# Changes to a nanobody designed against the FKBP-type domain of Ehrlichia chaffeensis trigger factor

Target, the FKBP-type PPIase domain of trigger factor: SDKLVIDYQNKIKGKILRGGSAKDFVLVLGKGVALREFEDQLIGMKVGESKTFPLTFPNDYGMVHLAGKTTDMSVTVKSVYVMKGM

Starting nanobody: QVQLQESGGGLVQAGGSLRLSCAAAGRTDIIYEMGWFRQAPGKEREFVGTMDADEGDTYYADSVKGRFIISRDNAKNTVYLQMNSLKPEDTAVYYCAAGFPFGNSGNLYAYWGQGTQVTVSS

Here is the predicted structure of the unmutated complex.
Amino acid sequence: SDKLVIDYQNKIKGKILRGGSAKDFVLVLGKGVALREFEDQLIGMKVGESKTFPLTFPNDYGMVHLAGKTTDMSVTVKSVYVMKGM
Amino acid sequence: QVQLQESGGGLVQAGGSLRLSCAAAGRTDIIYEMGWFRQAPGKEREFVGTMDADEGDTYYADSVKGRFIISRDNAKNTVYLQMNSLKPEDTAVYYCAAGFPFGNSGNLYAYWGQGTQVTVSS
């Protein structure tokens, strides 16, 4: 599984969510840590690449104020760690 | 990436009160929501209550509603659990937990404290 170091900014209606702006966040893809839709958007991104995409939360999401909402997620990939030559 | 430290547990007589604290340290910039859970001997861990980071809305398990109050001090990255009218059934290890605003539905709380014991004697 790829290990990514990312910066991100997550907004609803132009307002950054609490916990929605971070630098150097470490994420290992494929471990079920983040929403699958979020992880899927990061597959194949290169170091230095930035991407902005809608992130829609399931209607039954357990954090009530995010359930059913769509946020604007911006991500910049700072580092990618991949298994090579093994 | 986030460390959580509970405090304030102890022994109290039925009908009494305790206030638990949970201080967050480390990557507190990623925390959206913090909440309280508990585990009594021989039982599964159960939800106690949570506070929404943006609106401050609270949600409580039925067994504690009206007796427990969650509050927050954003300057200290600390949440509190005020426990009133305590019953022997409230005896448990109380855990603080934290989640970020894109966590998987099946694992909303990625970070957990070590727990603090609350014992309510009759």

Residues are numbered sequentially along each chain, without an antibody numbering scheme. All structures and binding effects are computed, and none is measured.

The site includes the target's strand residues Tyr8, Phe25 and Met73, along with Phe38 in a helix. Around them lie the target's Leu17–Gly20 and Gly32–Leu35 loops and the stretch from Pro58 to Leu66. The binder approaches with all three CDRs. Each step alters the parent sequence, meaning the best design so far.

## Step 1: Asp29 to His and Asn104 to Gln

Relative to the parent sequence, Asp29 to His with Asn104 to Gln gives a poorer predicted binder. In CDR1, His29 packs against the target's Ala22, which Asp29 only grazes. In CDR3, the longer Gln104 keeps the backbone hydrogen bond to the target's Val33 and the contact with Gly32, but loses Ala34. Either change could be responsible.

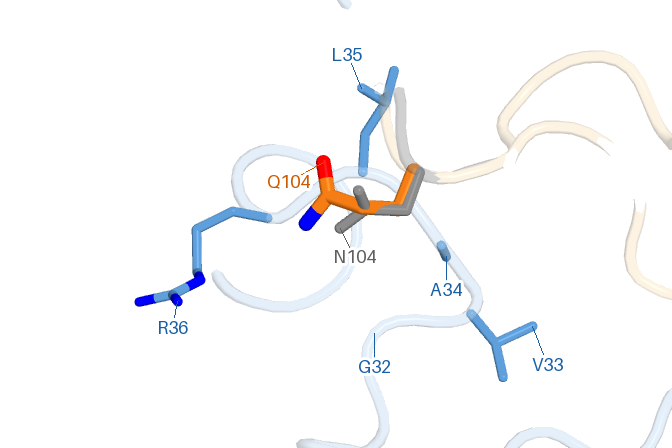
Asn104 to Gln beside the target's Gly32 to Arg36, with the old side chain gray, the new one orange and target residues blue. Throughout, dashed lines are the polar contacts of just the one model drawn; the description keeps to bonds found in a majority of the models.

## Step 2: Asp29 to Met

The predicted effect of Asp29 to Met is to reduce binding. Met29 finds no stable partner, and the pose shifts. The binder's Asp52 gains a salt bridge to the target's Arg18, and Tyr32 moves from the target's Met63 to Phe25. Meanwhile, the binder's Ile30 leaves Phe25 and Arg27 loses its hydrogen bond to the target's Lys23 backbone. Asp29 may therefore help position CDR1 despite its marginal contact.

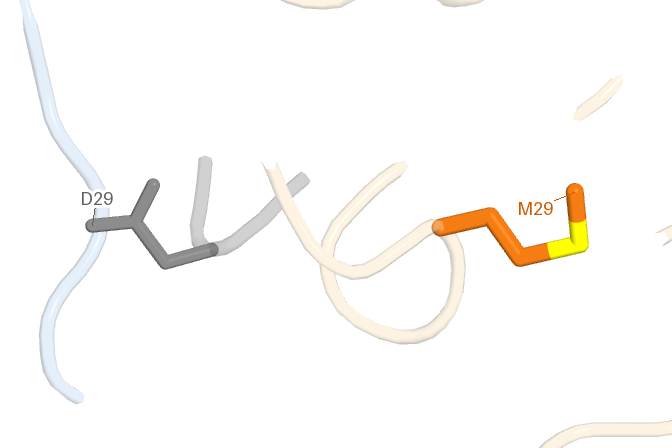
Asp29 to Met, with the old binder laid onto the new pose and no target residue near enough to draw.

## Step 3: Tyr32 to Asp and Phe100 to Trp

The variant carrying Tyr32 to Asp and Phe100 to Trp loses much of its predicted affinity and cannot be placed reliably. In the parent, Tyr32 of CDR1 rests on the target's Met63 and Leu66, and Phe100 of CDR3 on Phe25 and Val33. A carboxylate may be ill suited to the first nonpolar patch, or an indole too bulky for the second.

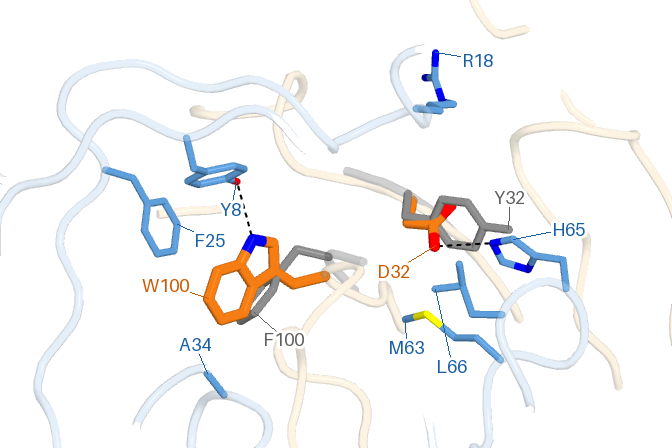
Tyr32 to Asp and Phe100 to Trp, with target residues including Phe25, Met63 and Leu66.

## Step 4: Asp29 to Val and Asn104 to Ser

With Asp29 to Val and Asn104 to Ser, computed binding deteriorates. Ser104 keeps the backbone bond to the target's Val33 and trades packing on Gly32 and Ala34 for a hydrogen bond to the Gly32 backbone. Val29 makes no lasting contact. The pose shifts, and the binder's Arg27, Ile30 and Tyr32 lose the same contacts as with Met29, suggesting that position 29 contributes.

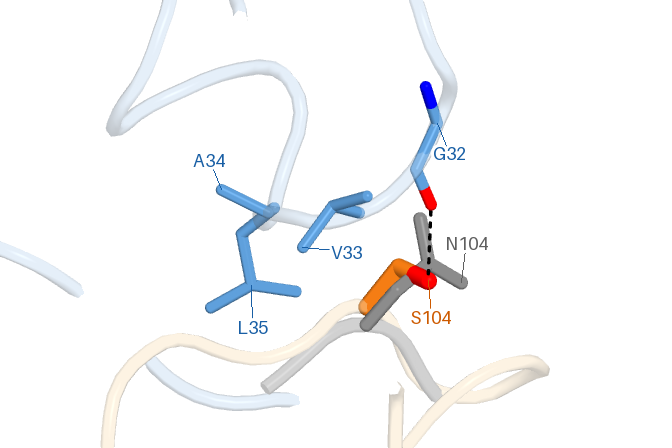
Asn104 to Ser beside the target's Gly32 to Leu35.

## Step 5: Tyr32 to Phe and Leu108 to Met

Compared with the parent, Tyr32 to Phe and Leu108 to Met make the modelled binder poorer. Phe32 retains the target's Met63 and Leu66 and adds Leu17, Gly19, Gly20 and His65. In CDR3, Met108 adds Met63 to the contacts with the target's Tyr61 and Gly62. This broader packing does not explain the decline.

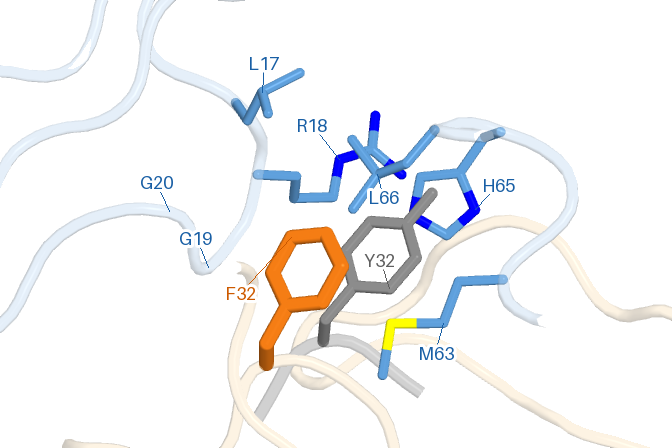
Tyr32 to Phe among the target's Leu17 to Gly20, Met63, His65 and Leu66.

## Step 6: Phe102 to Leu

What Phe102 to Leu does to predicted binding is reduce it sharply, leaving no dependable pose. Phe102 of CDR3 sits among the target's Tyr8, Phe25, Ala34, Phe38 and Met73, with its backbone hydrogen-bonded to that of Leu35. Leucine is also hydrophobic, but it is smaller and branched. This aromatic pocket probably needs the size and flat face of a ring.

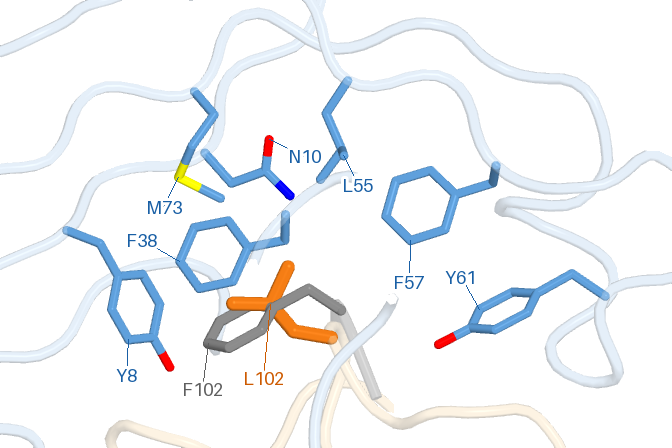
Phe102 to Leu, with target residues including Tyr8, Phe38, Phe57 and Met73.

## Step 7: Asp29 to Arg and Gly99 to Met

The Asp29 to Arg, Gly99 to Met variant is expected to lose a great deal of affinity, and its placement is uncertain. Arg29 reverses a charge near the target's Lys23. Gly99 in CDR3 only brushes the target's Met63, and a long side chain there could crowd the interface or distort the loop. The two effects cannot be separated.

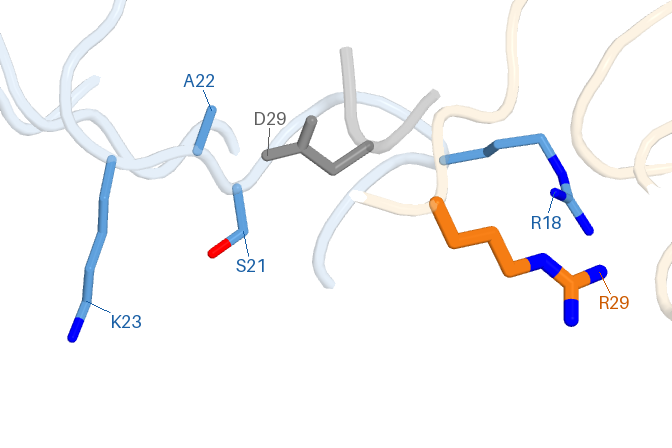
Asp29 to Arg, laid onto the earlier design's pose beside the target's Arg18 and Ser21 to Lys23.

## Step 8: Pro101 to Trp

On changing Pro101 to Trp, predicted binding declines and no reliable pose emerges. Pro101 lies against the target's Gly19, immediately before the binder's pocket-filling Phe102. Tryptophan adds bulk and removes proline's backbone restraint, either of which could unsettle this part of CDR3.

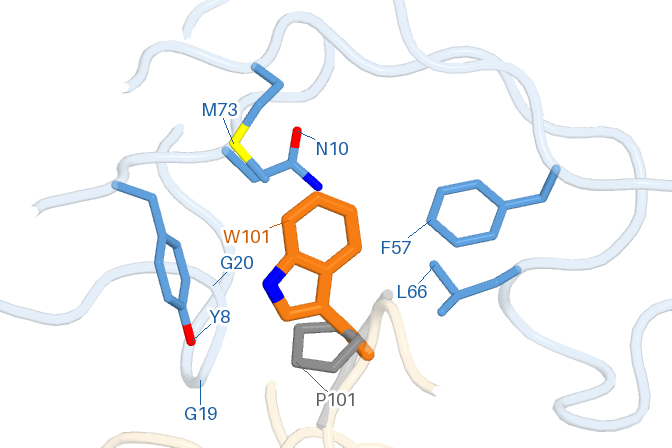
Pro101 to Trp, with target residues including Tyr8, Gly19, Gly20 and Leu66.

## Step 9: Asp52 to Ser and Leu108 to Pro

Relative to the parent, Asp52 to Ser with Leu108 to Pro gives a better predicted binder. Ser52 in CDR2 still packs against the target's His65, now without a charge. Pro108 keeps the target's Tyr61 and Gly62 and adds Met63. The binder's Pro101 moves from Gly19 to Tyr8 and Gly20, and its Tyr32 from Met63 to Gly19.

Met108 also reaches Met63 in step 5, so that contact alone is an unlikely explanation. Proline may stiffen CDR3, or serine may fit better beside His65. Both changes are carried forward.

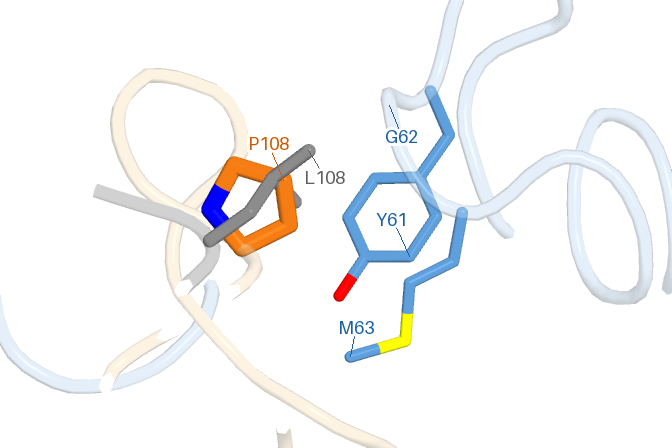
Leu108 to Pro against the target's Tyr61, Gly62 and Met63.

## Step 10: Phe100 to Gly and Phe102 to Tyr

The combined effect of Phe100 to Gly and Phe102 to Tyr is a large reduction in computed binding. Gly100 has no side chain to cover the target's Phe25 and Val33. Tyr102 keeps the target's Tyr8, Phe25 and Phe38 and the backbone bond to Leu35, but no longer packs on Ala34 or Met73. Both the missing ring and a hydroxyl in a nonpolar pocket are plausible costs.

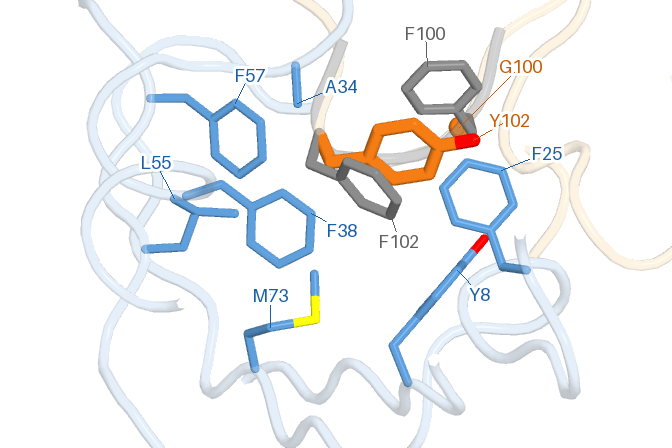
Phe100 to Gly and Phe102 to Tyr, with target residues including Tyr8, Phe25, Phe38 and Met73.

## Step 11: Ile31 to Tyr

The Ile31 to Tyr variant loses predicted affinity. Ile31 of CDR1 scarcely reaches the target's Gly19, whereas Tyr31 packs on Gly19 and Arg18 and hydrogen-bonds to the latter. However, the binder's neighbouring Tyr32 loses the target's Gly19 and Leu66. The new ring seems to gain its contacts at the expense of more useful ones.

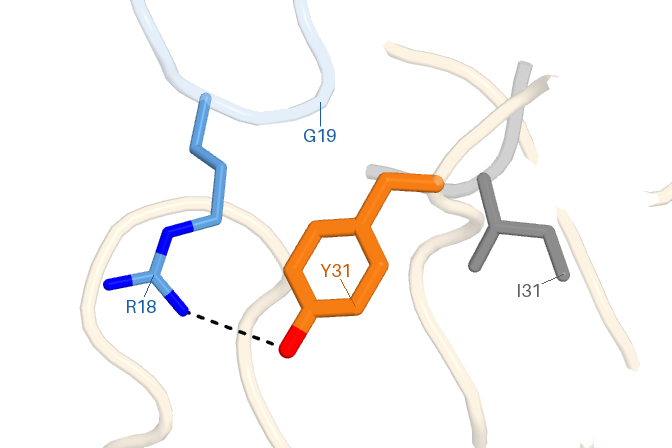
Ile31 to Tyr beside the target's Arg18 and Gly19.

## Step 12: Thr50 to His and Gly103 to Ile

With Thr50 to His and Gly103 to Ile, modelled binding falls steeply. His50 in CDR2, like the threonine, makes only glancing contact. Ile103 keeps the backbone hydrogen bond to the target's Tyr61 and adds packing on Met63. Elsewhere, the binder's Glu33 loses a hydrogen bond to the target's His65, and its Tyr59 leaves Val64. Added bulk at either position may disturb the fit along this helix.

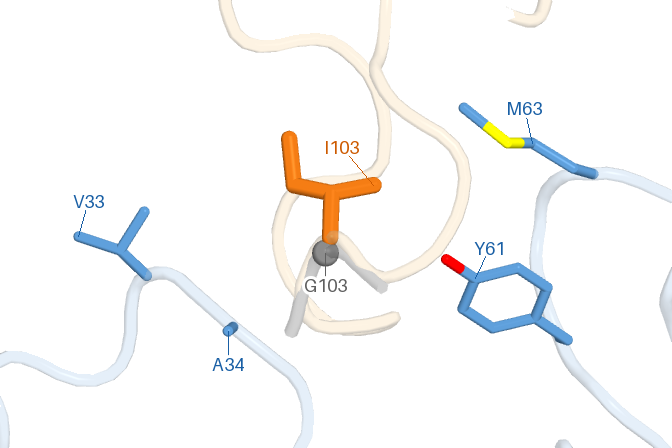
Gly103 to Ile among the target's Val33, Ala34, Tyr61 and Met63.

## Step 13: Glu33 to Ala and Ser105 to Arg

Against the parent sequence, Glu33 to Ala and Ser105 to Arg make a stronger predicted binder. Ser105 in CDR3 is barely engaged, but Arg105 packs on the target's Pro58, forms a salt bridge with Asp60 and makes a backbone hydrogen bond to Gly62. Ala33 in CDR1 keeps the target's Met63 and gives up the hydrogen bond to His65, which instead gains packing from the binder's Thr50 and a bond from the Ser52 backbone.

The salt bridge is an attractive explanation, although neither change is tested alone. Both enter the parent sequence.

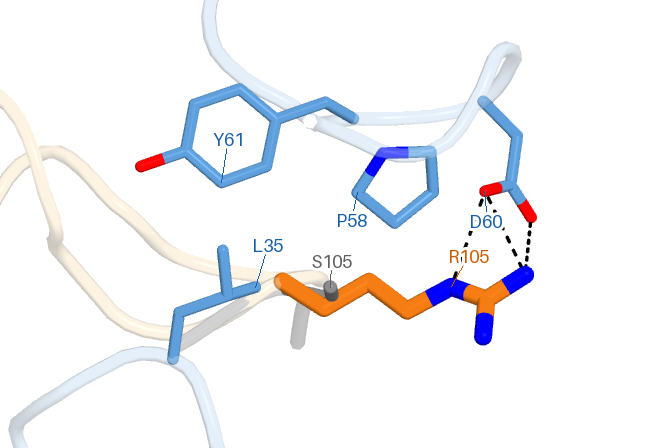
Ser105 to Arg beside the target's Leu35, Pro58, Asp60 and Tyr61.

## Step 14: Asp29 to Trp and Phe102 to Asn

What Asp29 to Trp and Phe102 to Asn do to expected binding is greatly reduce it, with no trustworthy pose remaining. A small polar amide is a poor substitute for the ring among the target's Tyr8, Phe25, Phe38 and Met73. This agrees with the leucine result, though Trp29 may add its own penalty.

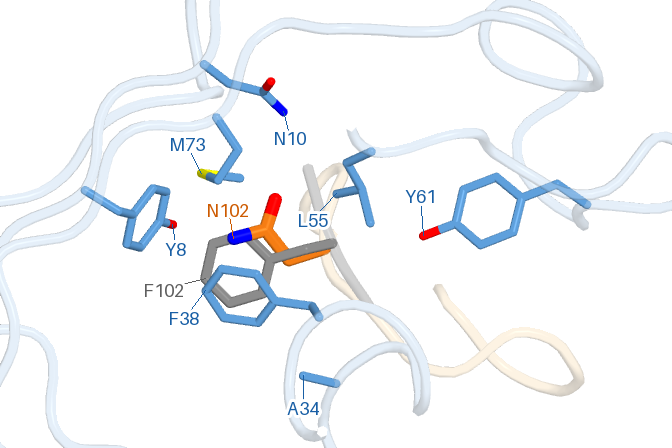
Phe102 to Asn, with target residues including Tyr8, Phe38, Leu55 and Met73.

## Step 15: Ile31 to His and Asp57 to Leu

The variant with Ile31 to His and Asp57 to Leu suffers a large loss of predicted affinity. Leu57 in CDR2 packs on the target's His65, while His31 merely skims Arg18 and Gly19. The binder's Tyr32 loses the target's Gly19, Met63 and Leu66. The resemblance to step 11 suggests that a ring at position 31 dislodges Tyr32, but Leu57 may share the cost.

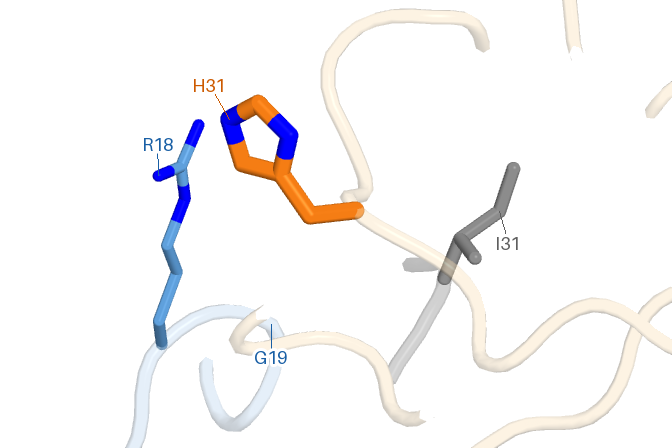
Ile31 to His beside the target's Arg18 and Gly19.

## Step 16: Gly106 to Arg

With Gly106 to Arg, computed binding improves over the parent. Gly106 in CDR3 has no consistent contact, and Arg106 only grazes the target's Gly62. However, the binder's Gly103 gains a backbone hydrogen bond to the target's Leu35. The benefit may be indirect, arising from a loop that settles better with a less flexible residue. The change is kept.

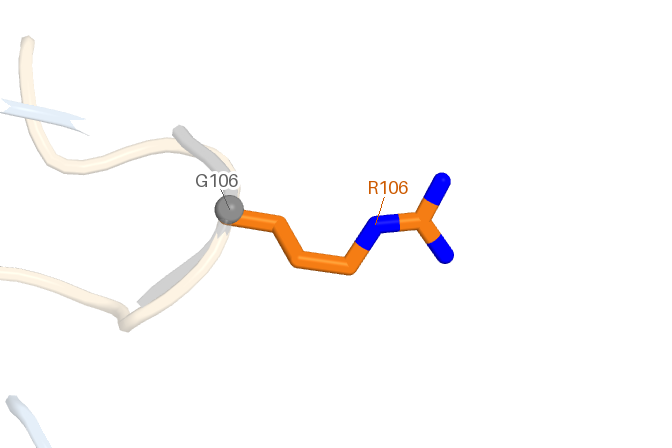
Gly106 to Arg, with no target residue near enough to draw.

## The final design

The best design carries Glu33 to Ala, Asp52 to Ser, Ser105 to Arg, Gly106 to Arg and Leu108 to Pro. Its predicted binding is far better than that of the starting nanobody, and its interface is modelled with confidence.

Final sequence: QVQLQESGGGLVQAGGSLRLSCAAAGRTDIIYAMGWFRQAPGKEREFVGTMSADEGDTYYADSVKGRFIISRDNAKNTVYLQMNSLKPEDTAVYYCAAGFPFGNRRNPYAYWGQGTQVTVSS

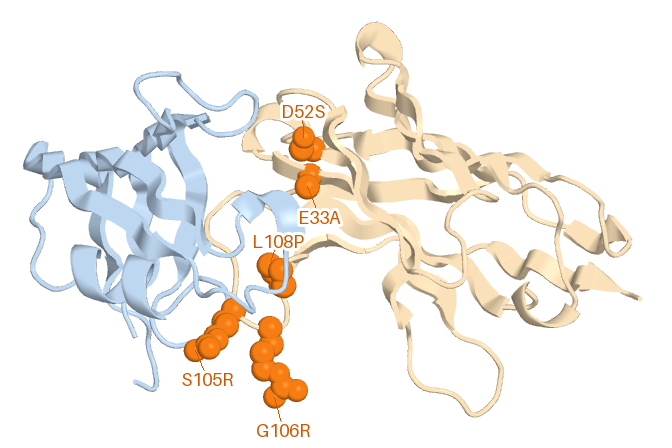
The final complex, with the target pale blue, the binder pale orange and the side chains that differ from the start as orange spheres.

## What this target wants from a binder

The predictions favor an interface centred on CDR3, with Phe102 in the pocket formed by the target's Tyr8, Phe25, Phe38 and Met73. The binder's Phe100 covers Phe25 and Val33, and a compact Pro101 lies between the two rings. Backbone hydrogen bonds from binder residues 102 to 105 fasten the loop to the target's Val33, Leu35, Tyr61 and Gly62.

At the rim, the favored designs pair Arg105 with the target's Asp60, follow it with Arg106 and lay Pro108 against Tyr61 to Met63. They keep the binder's Tyr32 on Met63 and Leu66, with small, uncharged residues at 33, 50 and 52 near Met63 and His65. Of the retained changes, only Arg106 is tested alone.

The predictions disfavor replacing Phe102 or Asp29, and placing tryptophan at 101 or a ring at 31. Variants that alter Tyr32, Phe100 or Asn104, or enlarge Gly99 or Gly103, also fare worse, though always alongside another change. Extra contacts are a poor guide on their own, particularly when they displace existing ones.